Nanobody design against a winged helix-turn-helix protein

The target is a winged helix-turn-helix domain-containing protein from Burkholderiales, possibly one domain of a longer chain. The site is largely helical, with hydrophobic side chains lying among polar and charged ones and a few loop residues alongside.

Target sequence: MTTPDDKRKALASILAAHPGNSCTVQCVRIRAALSQFSLTTFEAMRQLDVYDPRARVLQLRNAGESITTTWTRIATESGDLHRVGVYVLATGAPR

Starting nanobody: EVQLVESGGGVVQPGGSLRLSCAASGFTFSSYWMYWYRQAAGIERELIATISTAGVGMYVDSVKGRFTISRDNSENTMYLQMNSLRAEDTGLYYCARDDIREVDNLYWGQGTLVTVSS

This is the structural model for those sequences.
Amino acid sequence: MTTPDDKRKALASILAAHPGNSCTVQCVRIRAALSQFSLTTFEAMRQLDVYDPRARVLQLRNAGESITTTWTRIATESGDLHRVGVYVLATGAPR
Amino acid sequence: EVQLVESGGGVVQPGGSLRLSCAASGFTFSSYWMYWYRQAAGIERELIATISTAGVGMYVDSVKGRFTISRDNSENTMYLQMNSLRAEDTGLYYCARDDIREVDNLYWGQGTLVTVSS
Repeated sequence: MTTPDDKRKALASILAAHPGNSCTVQCVRIRAALSQFSLTTFEAMRQLDVYDPRARVLQLRNAGESITTTWTRIATESGDLHRVGVYVLATGAPR
Repeated sequence: EVQLVESGGGVVQPGGSLRLSCAASGFTFSSYWMYWYRQAAGIERELIATISTAGVGMYVDSVKGRFTISRDNSENTMYLQMNSLRAEDTGLYYCARDDIREVDNLYWGQGTLVTVSS
């Protein structure tokens, strides 16, 4: 079972292993993260240094990856609920 | 065991072309994204291109429009066509396969040297 601290360490390791700011490198980082756990847009931006996670996931889908978006709600400082996308790589067997 | 063997490097003048090959063995080649990295002297290896299992290539900005990555799954071989070569493209070119579940466990070839000089 992955703890929040274990996930943070794994994301930091992915960023260190795939440095750079190109869209391609950002896709590589997201794909590596998704192989291990689900990934929120917030985690992609802050812990994988990905500027536009939605655009990168579209690129990954166009490259043939089966990525599902689910949604969760997070309360902001103002008390408003905001929807946050959660990406999951489809890894299940077809039957 | 996993083996990756790069070839096709050489000396070329600016504006010239080279085609690199990466022969793969020891794993199901068609099931993995494959990568090209390069390393100039005194600099860390940098990713320059990747190709998905579906054959879709993606590139960093410095090579986009000049380099084309491709794969032939029946021959277990990946290619990098390099056109309009510049002096800054000089370096050792590696193919790589990662294990996306073990991000620090990249499998590397020995590299093939590309020298772009006038």

Every structure here, like every gain, loss or tie, is computed rather than measured. Residues are numbered sequentially along each chain, not by an antibody scheme. Changes are always in the nanobody, and each trial is compared with the parent, the best design up to that point.

Trial 1. Trp33Tyr changes a CDR1 residue that lies against target Arg31, Leu60, Ala63 and Glu65 and hydrogen bonds to that glutamate. The variant comes out far behind in the prediction, with no reliable placement on the target. Tyrosine is aromatic and can donate a hydrogen bond, but probably cannot match the indole's breadth and geometry.

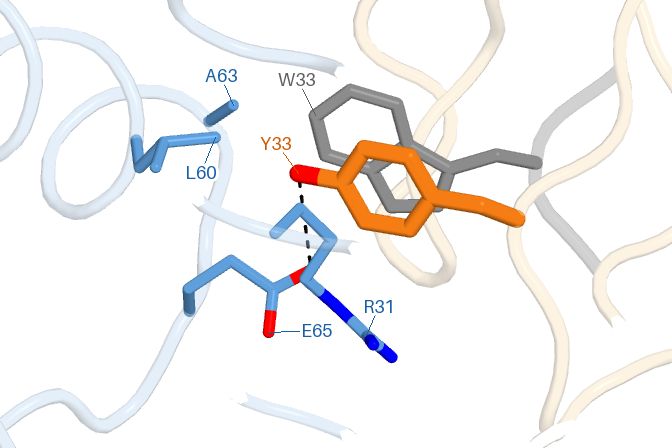
Trp33Tyr, with the old side chain in gray, the new one in orange, and target Arg31, Leu60, Ala63 and Glu65 in blue. Here and below, any dashes link polar atoms that lie close in one sampled model; the text follows the consensus of the predictions, so the two can differ.

Trial 2. Trp33Arg puts a positive charge in place of the same indole, beside target Glu65 and Arg31. This is expected to be a much weaker binder, and its pose is uncertain. Arginine could in principle pair with the glutamate, but a flexible, charged chain is presumably a poor cover for target Leu60 and Ala63.

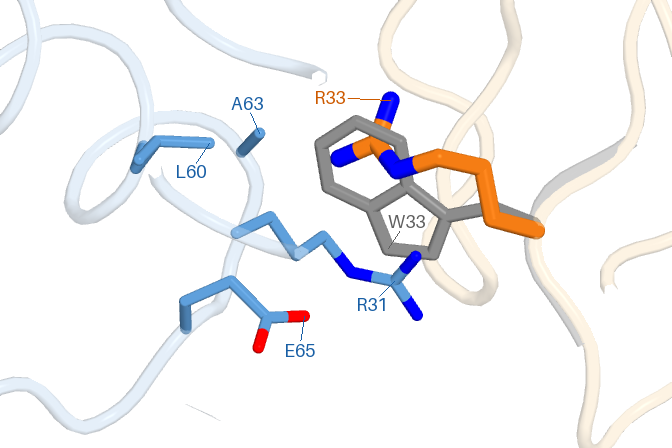
Trp33Arg overlaid on the parent's pose, with target Arg31, Leu60, Ala63 and Glu65.

Trial 3. Val103Trp enlarges a CDR3 residue resting on target Ser13 and Ile14. The prediction is about level, so the parent stays. Tryptophan keeps both contacts and reaches target Ala32 and Gln36, which suggests there is room here but little reward for simply filling it.

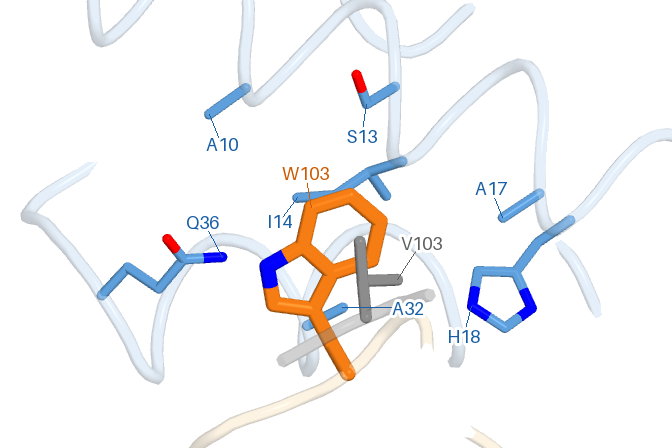
Val103Trp among target residues including Ser13, Ile14, Ala32 and Gln36.

Trial 4. Trp33Glu swaps the indole between target Arg31, Leu60, Ala63 and Glu65 for an acid. It falls far behind in the prediction and finds no convincing pose. Any attraction to Arg31 is probably outweighed by lost packing and a like charge near Glu65.

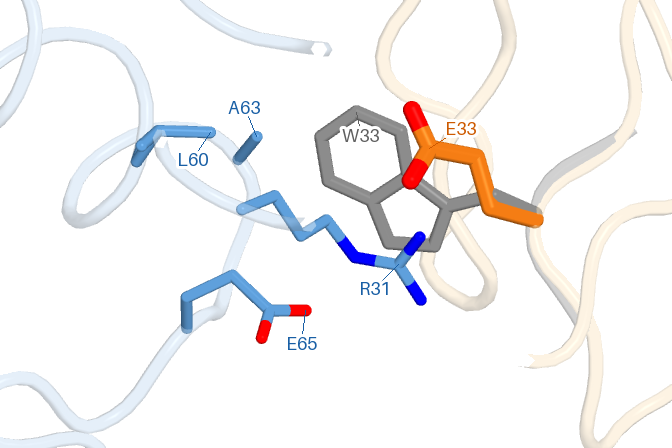
Trp33Glu overlaid on the parent's pose, with target Arg31, Leu60, Ala63 and Glu65.

Trial 5. Ser52Ile alters a CDR2 serine that touches target Ala63 and hydrogen bonds to its backbone. A much weaker binder is expected, and the complex is no longer well defined. Isoleucine has no hydroxyl for that bond, and its branched side chain may crowd the target backbone.

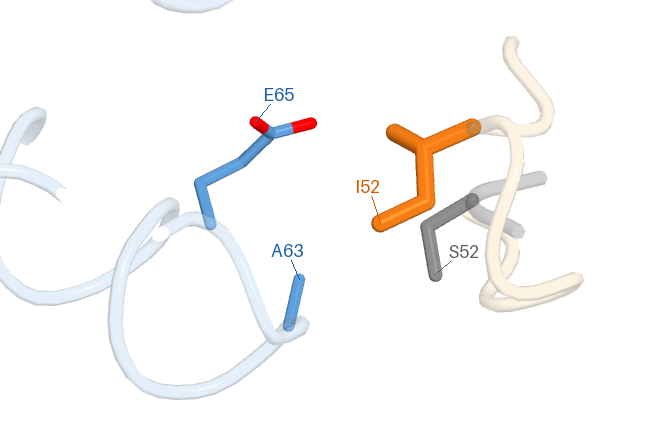
Ser52Ile beside target Ala63 and Glu65.

Trial 6. Ser52Lys and Tyr59Lys come together, replacing the serine at target Ala63 and a tyrosine whose backbone hydrogen bonds to target Thr24. The pair comes out far behind in the prediction, without a dependable pose. Losing the small serine could account for this, as in trial 5, but the two effects cannot be separated.

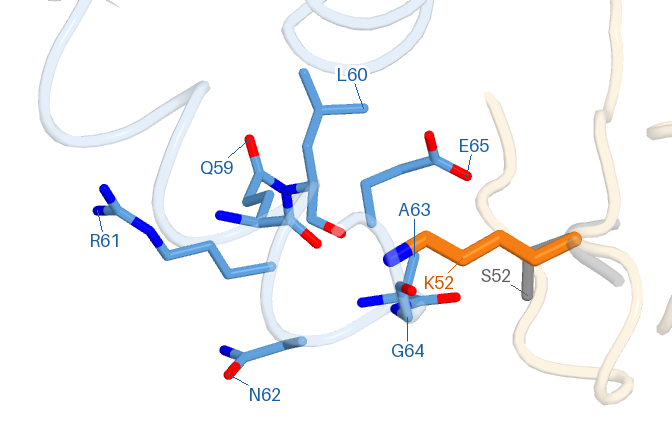
Ser52Lys overlaid on the parent's pose, with target residues Gln59 through Glu65.

Trial 7. Ile100Pro and Val103Pro both change CDR3. Ile100 touches target Ser35 and hydrogen bonds to it through its own backbone, while Val103 sits on target Ser13 and Ile14. The variant is expected to be a stronger binder and becomes the parent. Pro100 only grazes target Arg95, and Pro103 lies against target Ile14 and Gln36. Elsewhere, nanobody Tyr37 gains a hydrogen bond to target His18, and nanobody Leu47 and Asp104 settle against target Thr24 and Ser13, respectively. The prolines may stiffen the loop in a suitable shape, though neither can be credited alone.

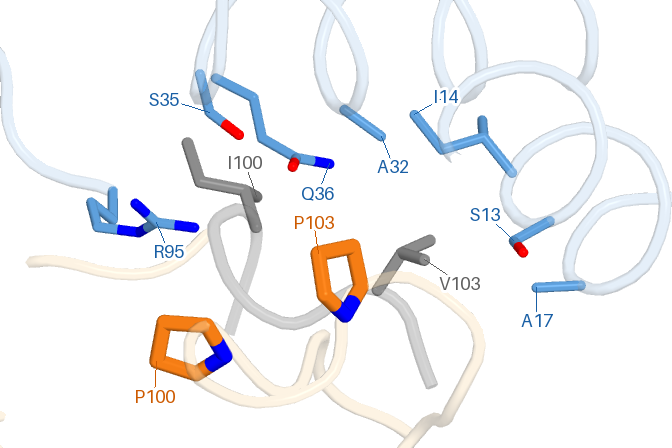
Ile100Pro and Val103Pro with target residues including Ser13, Ile14, Ser35, Gln36 and Arg95.

Trial 8. Val56Phe enlarges a CDR2 side chain in contact with target Ala63. The prediction puts it behind the parent. Phenylalanine meets the same alanine and nothing new, so the contacts do not explain the loss; the ring may just be awkward to accommodate.

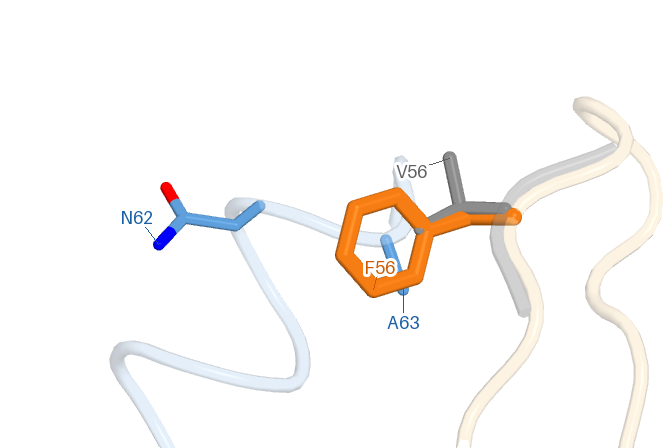
Val56Phe beside target Asn62 and Ala63.

Trial 9. Met58His is combined with Pro100Ser. The CDR2 methionine stretches across target Thr24, Cys27 and Gln59, while the proline brushes target Arg95. The result is expected to be a much weaker binder and cannot be placed with confidence. A polar ring may fit the methionine's spot poorly, serine may loosen CDR3, or both.

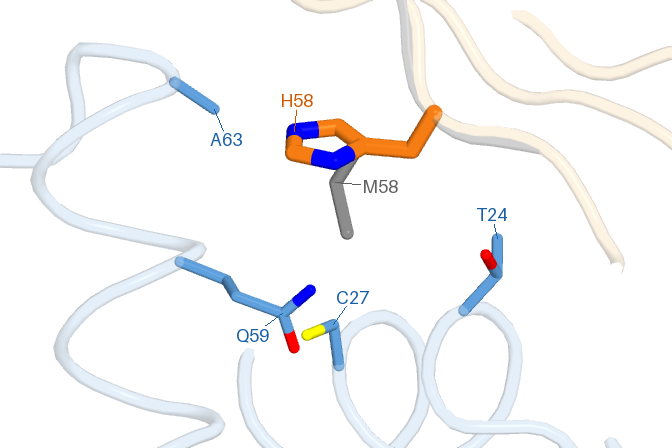
Met58His overlaid on the parent's pose, with target Thr24, Cys27, Gln59 and Ala63.

Trial 10. Glu102Arg reverses the charge of a CDR3 residue with no persistent target contact. It comes out ahead in the prediction and is carried forward. The arginine has no steady partner either, but nanobody Asp98 gains a salt bridge to target Arg31. Nanobody Pro103 now touches target Ala32 and makes a backbone hydrogen bond to target His18, which loses its bond to nanobody Tyr37. The benefit looks indirect, perhaps through loop shape or less repulsion within an acidic CDR3.

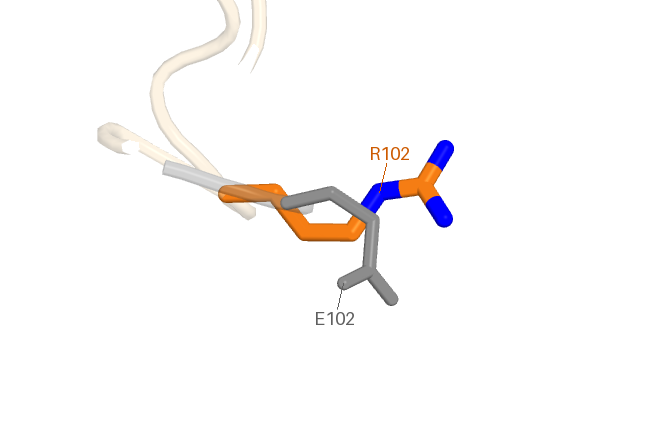
Glu102Arg, with no target residue near enough to be drawn.

Trial 11. Met58Leu offers another hydrophobic side chain where methionine meets target Thr24, Cys27 and Gln59. Predicted binding is about the same, and methionine stays. Leucine keeps only the Thr24 contact, so hydrophobic character may matter more here than reach.

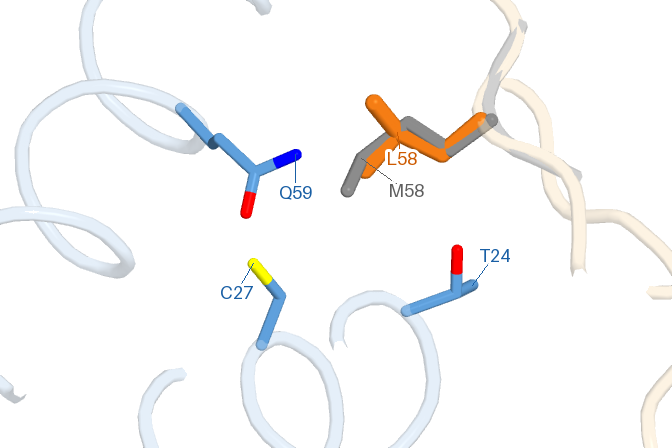
Met58Leu with target Thr24, Cys27 and Gln59.

Trial 12. Asp98Thr replaces the CDR3 acid paired with target Arg31. The variant roughly ties with the parent in the prediction and is not kept. Threonine merely skims target Arg95, suggesting that the salt bridge brings little net benefit, as is common when charges must shed water to pair.

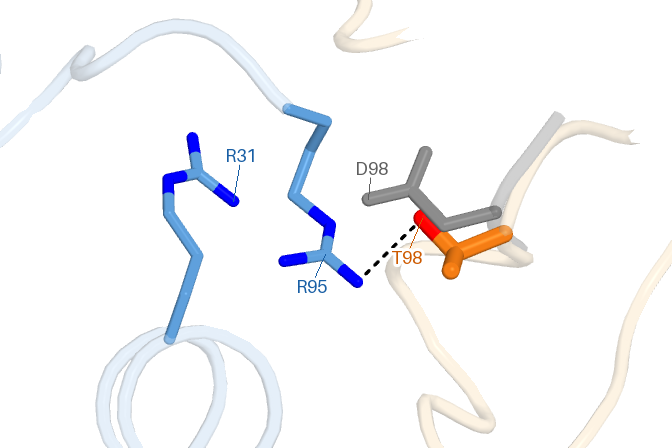
Asp98Thr with target Arg31 and Arg95.

Trial 13. Trp33Phe and Ala54Met change the indole bonded to target Glu65 and a CDR2 alanine in glancing contact with target Ala63 and Gly64. This design is expected to be a weaker binder. Phenylalanine still meets target Arg31, Leu60 and Glu65 but gives up Ala63 and the hydrogen bond, while methionine stays as peripheral as alanine. Contacts elsewhere shift toward target His18 and Val28, and nanobody Met58, Asp98 and Pro100 lose their links to target Thr24, Arg31 and Gln36, respectively. The earlier Trp33 trials make the missing indole the likelier cause, although it is not isolated here.

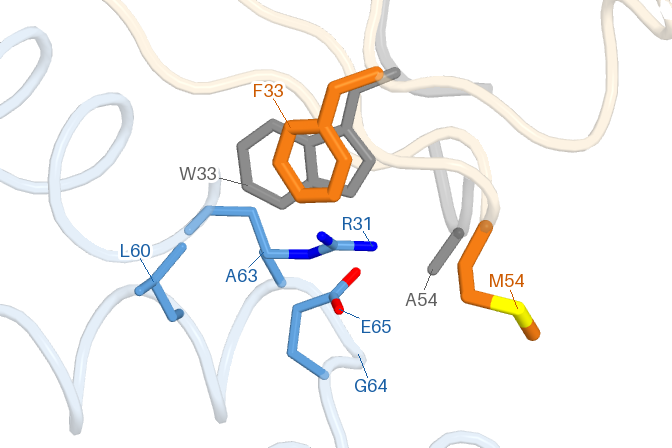
Trp33Phe and Ala54Met with target Arg31, Leu60, Ala63, Gly64 and Glu65.

Trial 14. Asp104Ser and Leu106Trp alter the end of CDR3, where the aspartate rests on target Ser13 and Ile14 and the leucine on target His18. The prediction hardly moves, and the parent stands. Serine hydrogen bonds to target Ser13, including its backbone, and tryptophan spans target His18 and Val28. Either these added contacts are worth little or the two changes offset each other.

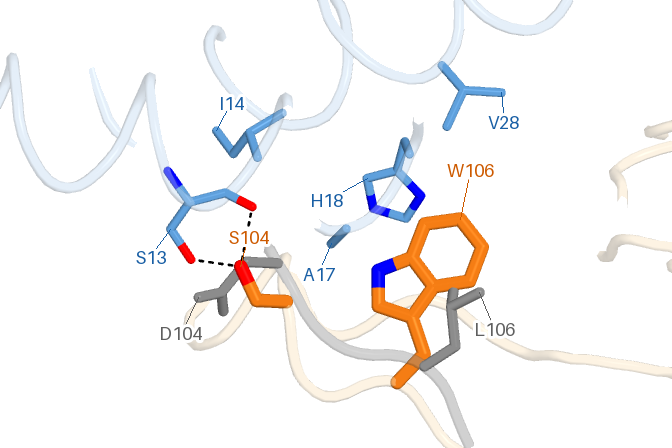
Asp104Ser and Leu106Trp with target Ser13, Ile14, Ala17, His18 and Val28.

Trial 15. Pro100Ala removes the ring from a residue whose backbone, in this parent, hydrogen bonds to target Gln36. Expected binding is essentially unchanged, so proline remains. Alanine makes no lasting target contact, which implies that neither the ring nor that bond is essential in this setting.

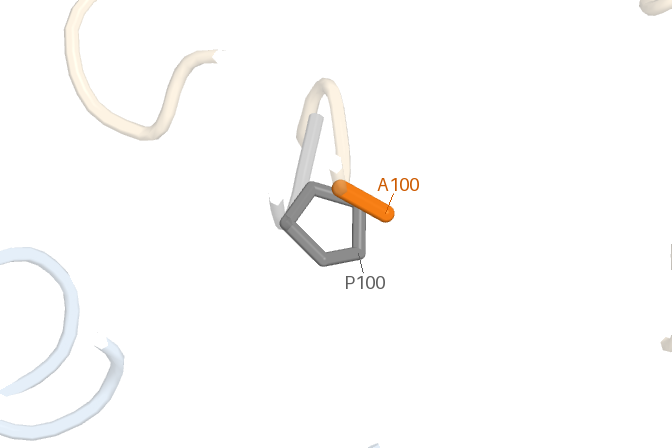
Pro100Ala, with no target residue near enough to be drawn.

Trial 16. Thr50Ser trims a methyl group from a CDR2 residue that just reaches target Thr24. It comes out about even in the prediction and is not adopted. Serine makes the same faint contact, and although nanobody Met58 slips off Thr24, the methyl seems to matter little in this parent.

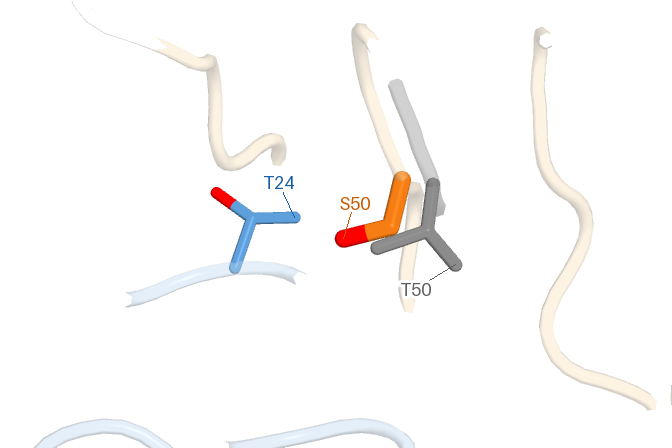
Thr50Ser beside target Thr24.

Trial 17. Asp104Gly removes the side chain lying on target Ser13 and Ile14. A stronger binder is expected, and this becomes the parent. Glycine only brushes those residues and target Ala17, but nanobody Tyr35 now lies against target His18, Tyr37 regains its hydrogen bond to that histidine, and nanobody Leu47 reaches target Val28. The Asp98 salt bridge goes, as do the links from Pro103 to target His18 and Ala32. Glycine's small size or backbone freedom may let the body of the nanobody seat better. Removing the charge may not be enough, since serine gave no gain, albeit alongside Leu106Trp.

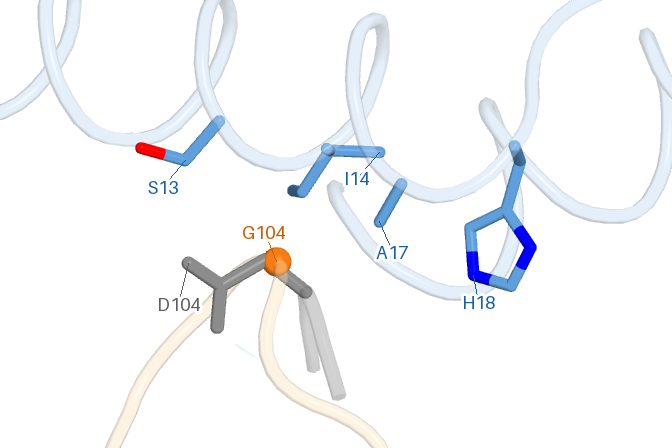
Asp104Gly with target Ser13, Ile14, Ala17 and His18.

Trial 18. Asp98Met and Pro103Val replace an aspartate now hydrogen bonded to target His18 and a proline nestled against target Ala10, Ile14 and Gln36. Together they come out behind in the prediction. Methionine makes only light contact with target His18, Val28 and Ala32, and valine keeps Ile14 and Gln36 but misses Ala10. Nanobody Tyr35 also leaves target His18, and Thr50 loses a contact with target Val28. Both the lost hydrogen bond and a looser loop could contribute.

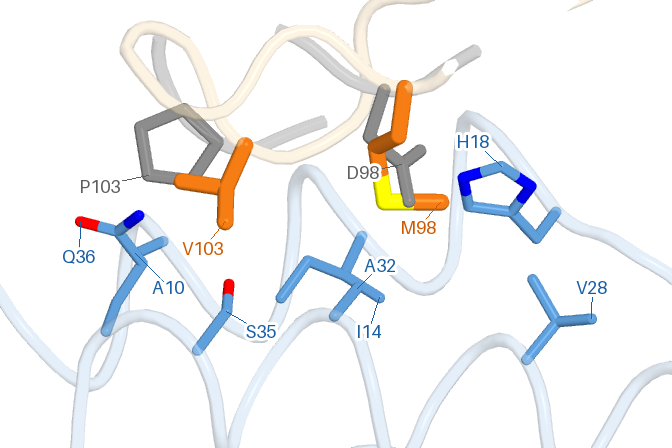
Asp98Met and Pro103Val with target residues including Ala10, Ile14, His18, Val28 and Gln36.

Trial 19. Asp98Ala, on its own, shortens the aspartate bonded to target His18. The variant is expected to be a weaker binder. Alanine has no steady partner, and nanobody Tyr35 again comes away from the histidine. Asp98 probably helps organize the contacts around His18. Threonine may have been tolerated in trial 12 because it is polar, or because the aspartate then had a different partner.

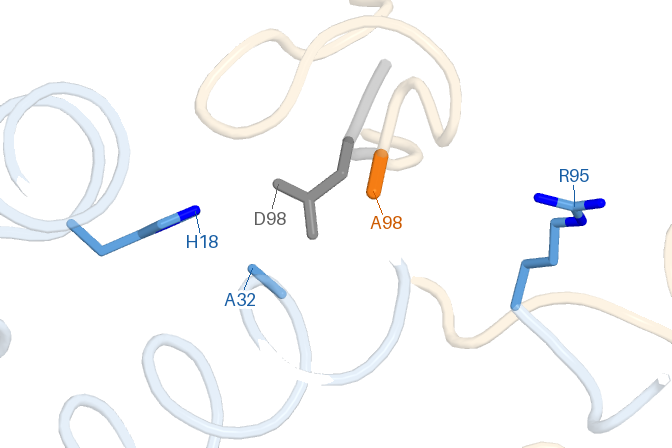
Asp98Ala with target His18, Ala32 and Arg95.

The best design overall is that of trial 17, carrying Ile100Pro, Glu102Arg, Val103Pro and Asp104Gly. It comes out far ahead of the start in the prediction, with a confidently modelled interface.

Final nanobody: EVQLVESGGGVVQPGGSLRLSCAASGFTFSSYWMYWYRQAAGIERELIATISTAGVGMYVDSVKGRFTISRDNSENTMYLQMNSLRAEDTGLYYCARDDPRRPGNLYWGQGTLVTVSS

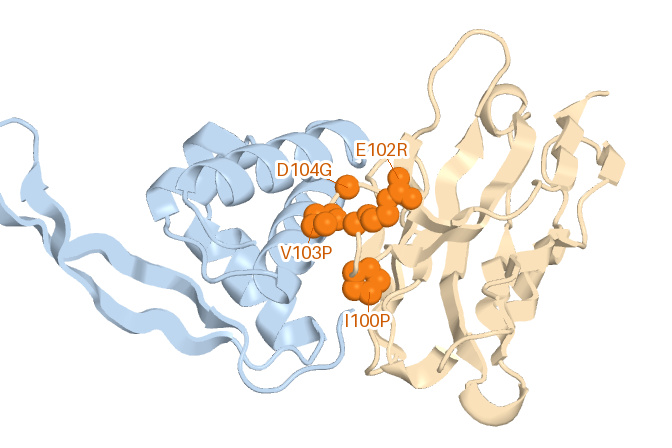
The final complex, with the target in pale blue, the nanobody in pale orange and the side chains that differ from the start as orange spheres.

The predictions favor keeping Trp33 against target Arg31, Leu60, Ala63 and Glu65, and the small, hydrogen-bonding Ser52 at the backbone of Ala63. Nearby they prefer compact valine to phenylalanine at nanobody position 56, and accept either methionine or leucine at 58. A second patch centers on target His18 and Val28, where nanobody Tyr35, Leu47 and Leu106 supply packing and Tyr37 and Asp98 supply hydrogen bonds to the histidine.

All the predicted gains come from CDR3, and they seem to reflect loop shape more than added surface. The favored loop has proline at 103 against target Ala10, Ile14 and Gln36, glycine at 104, and arginine rather than glutamate at 102, while position 100 tolerates alanine as well as proline. The predictions argue against replacing Trp33, putting bulk at 52 or 56, or making 98 nonpolar once it engages His18, and they show no reward for the larger aromatics tried in CDR3.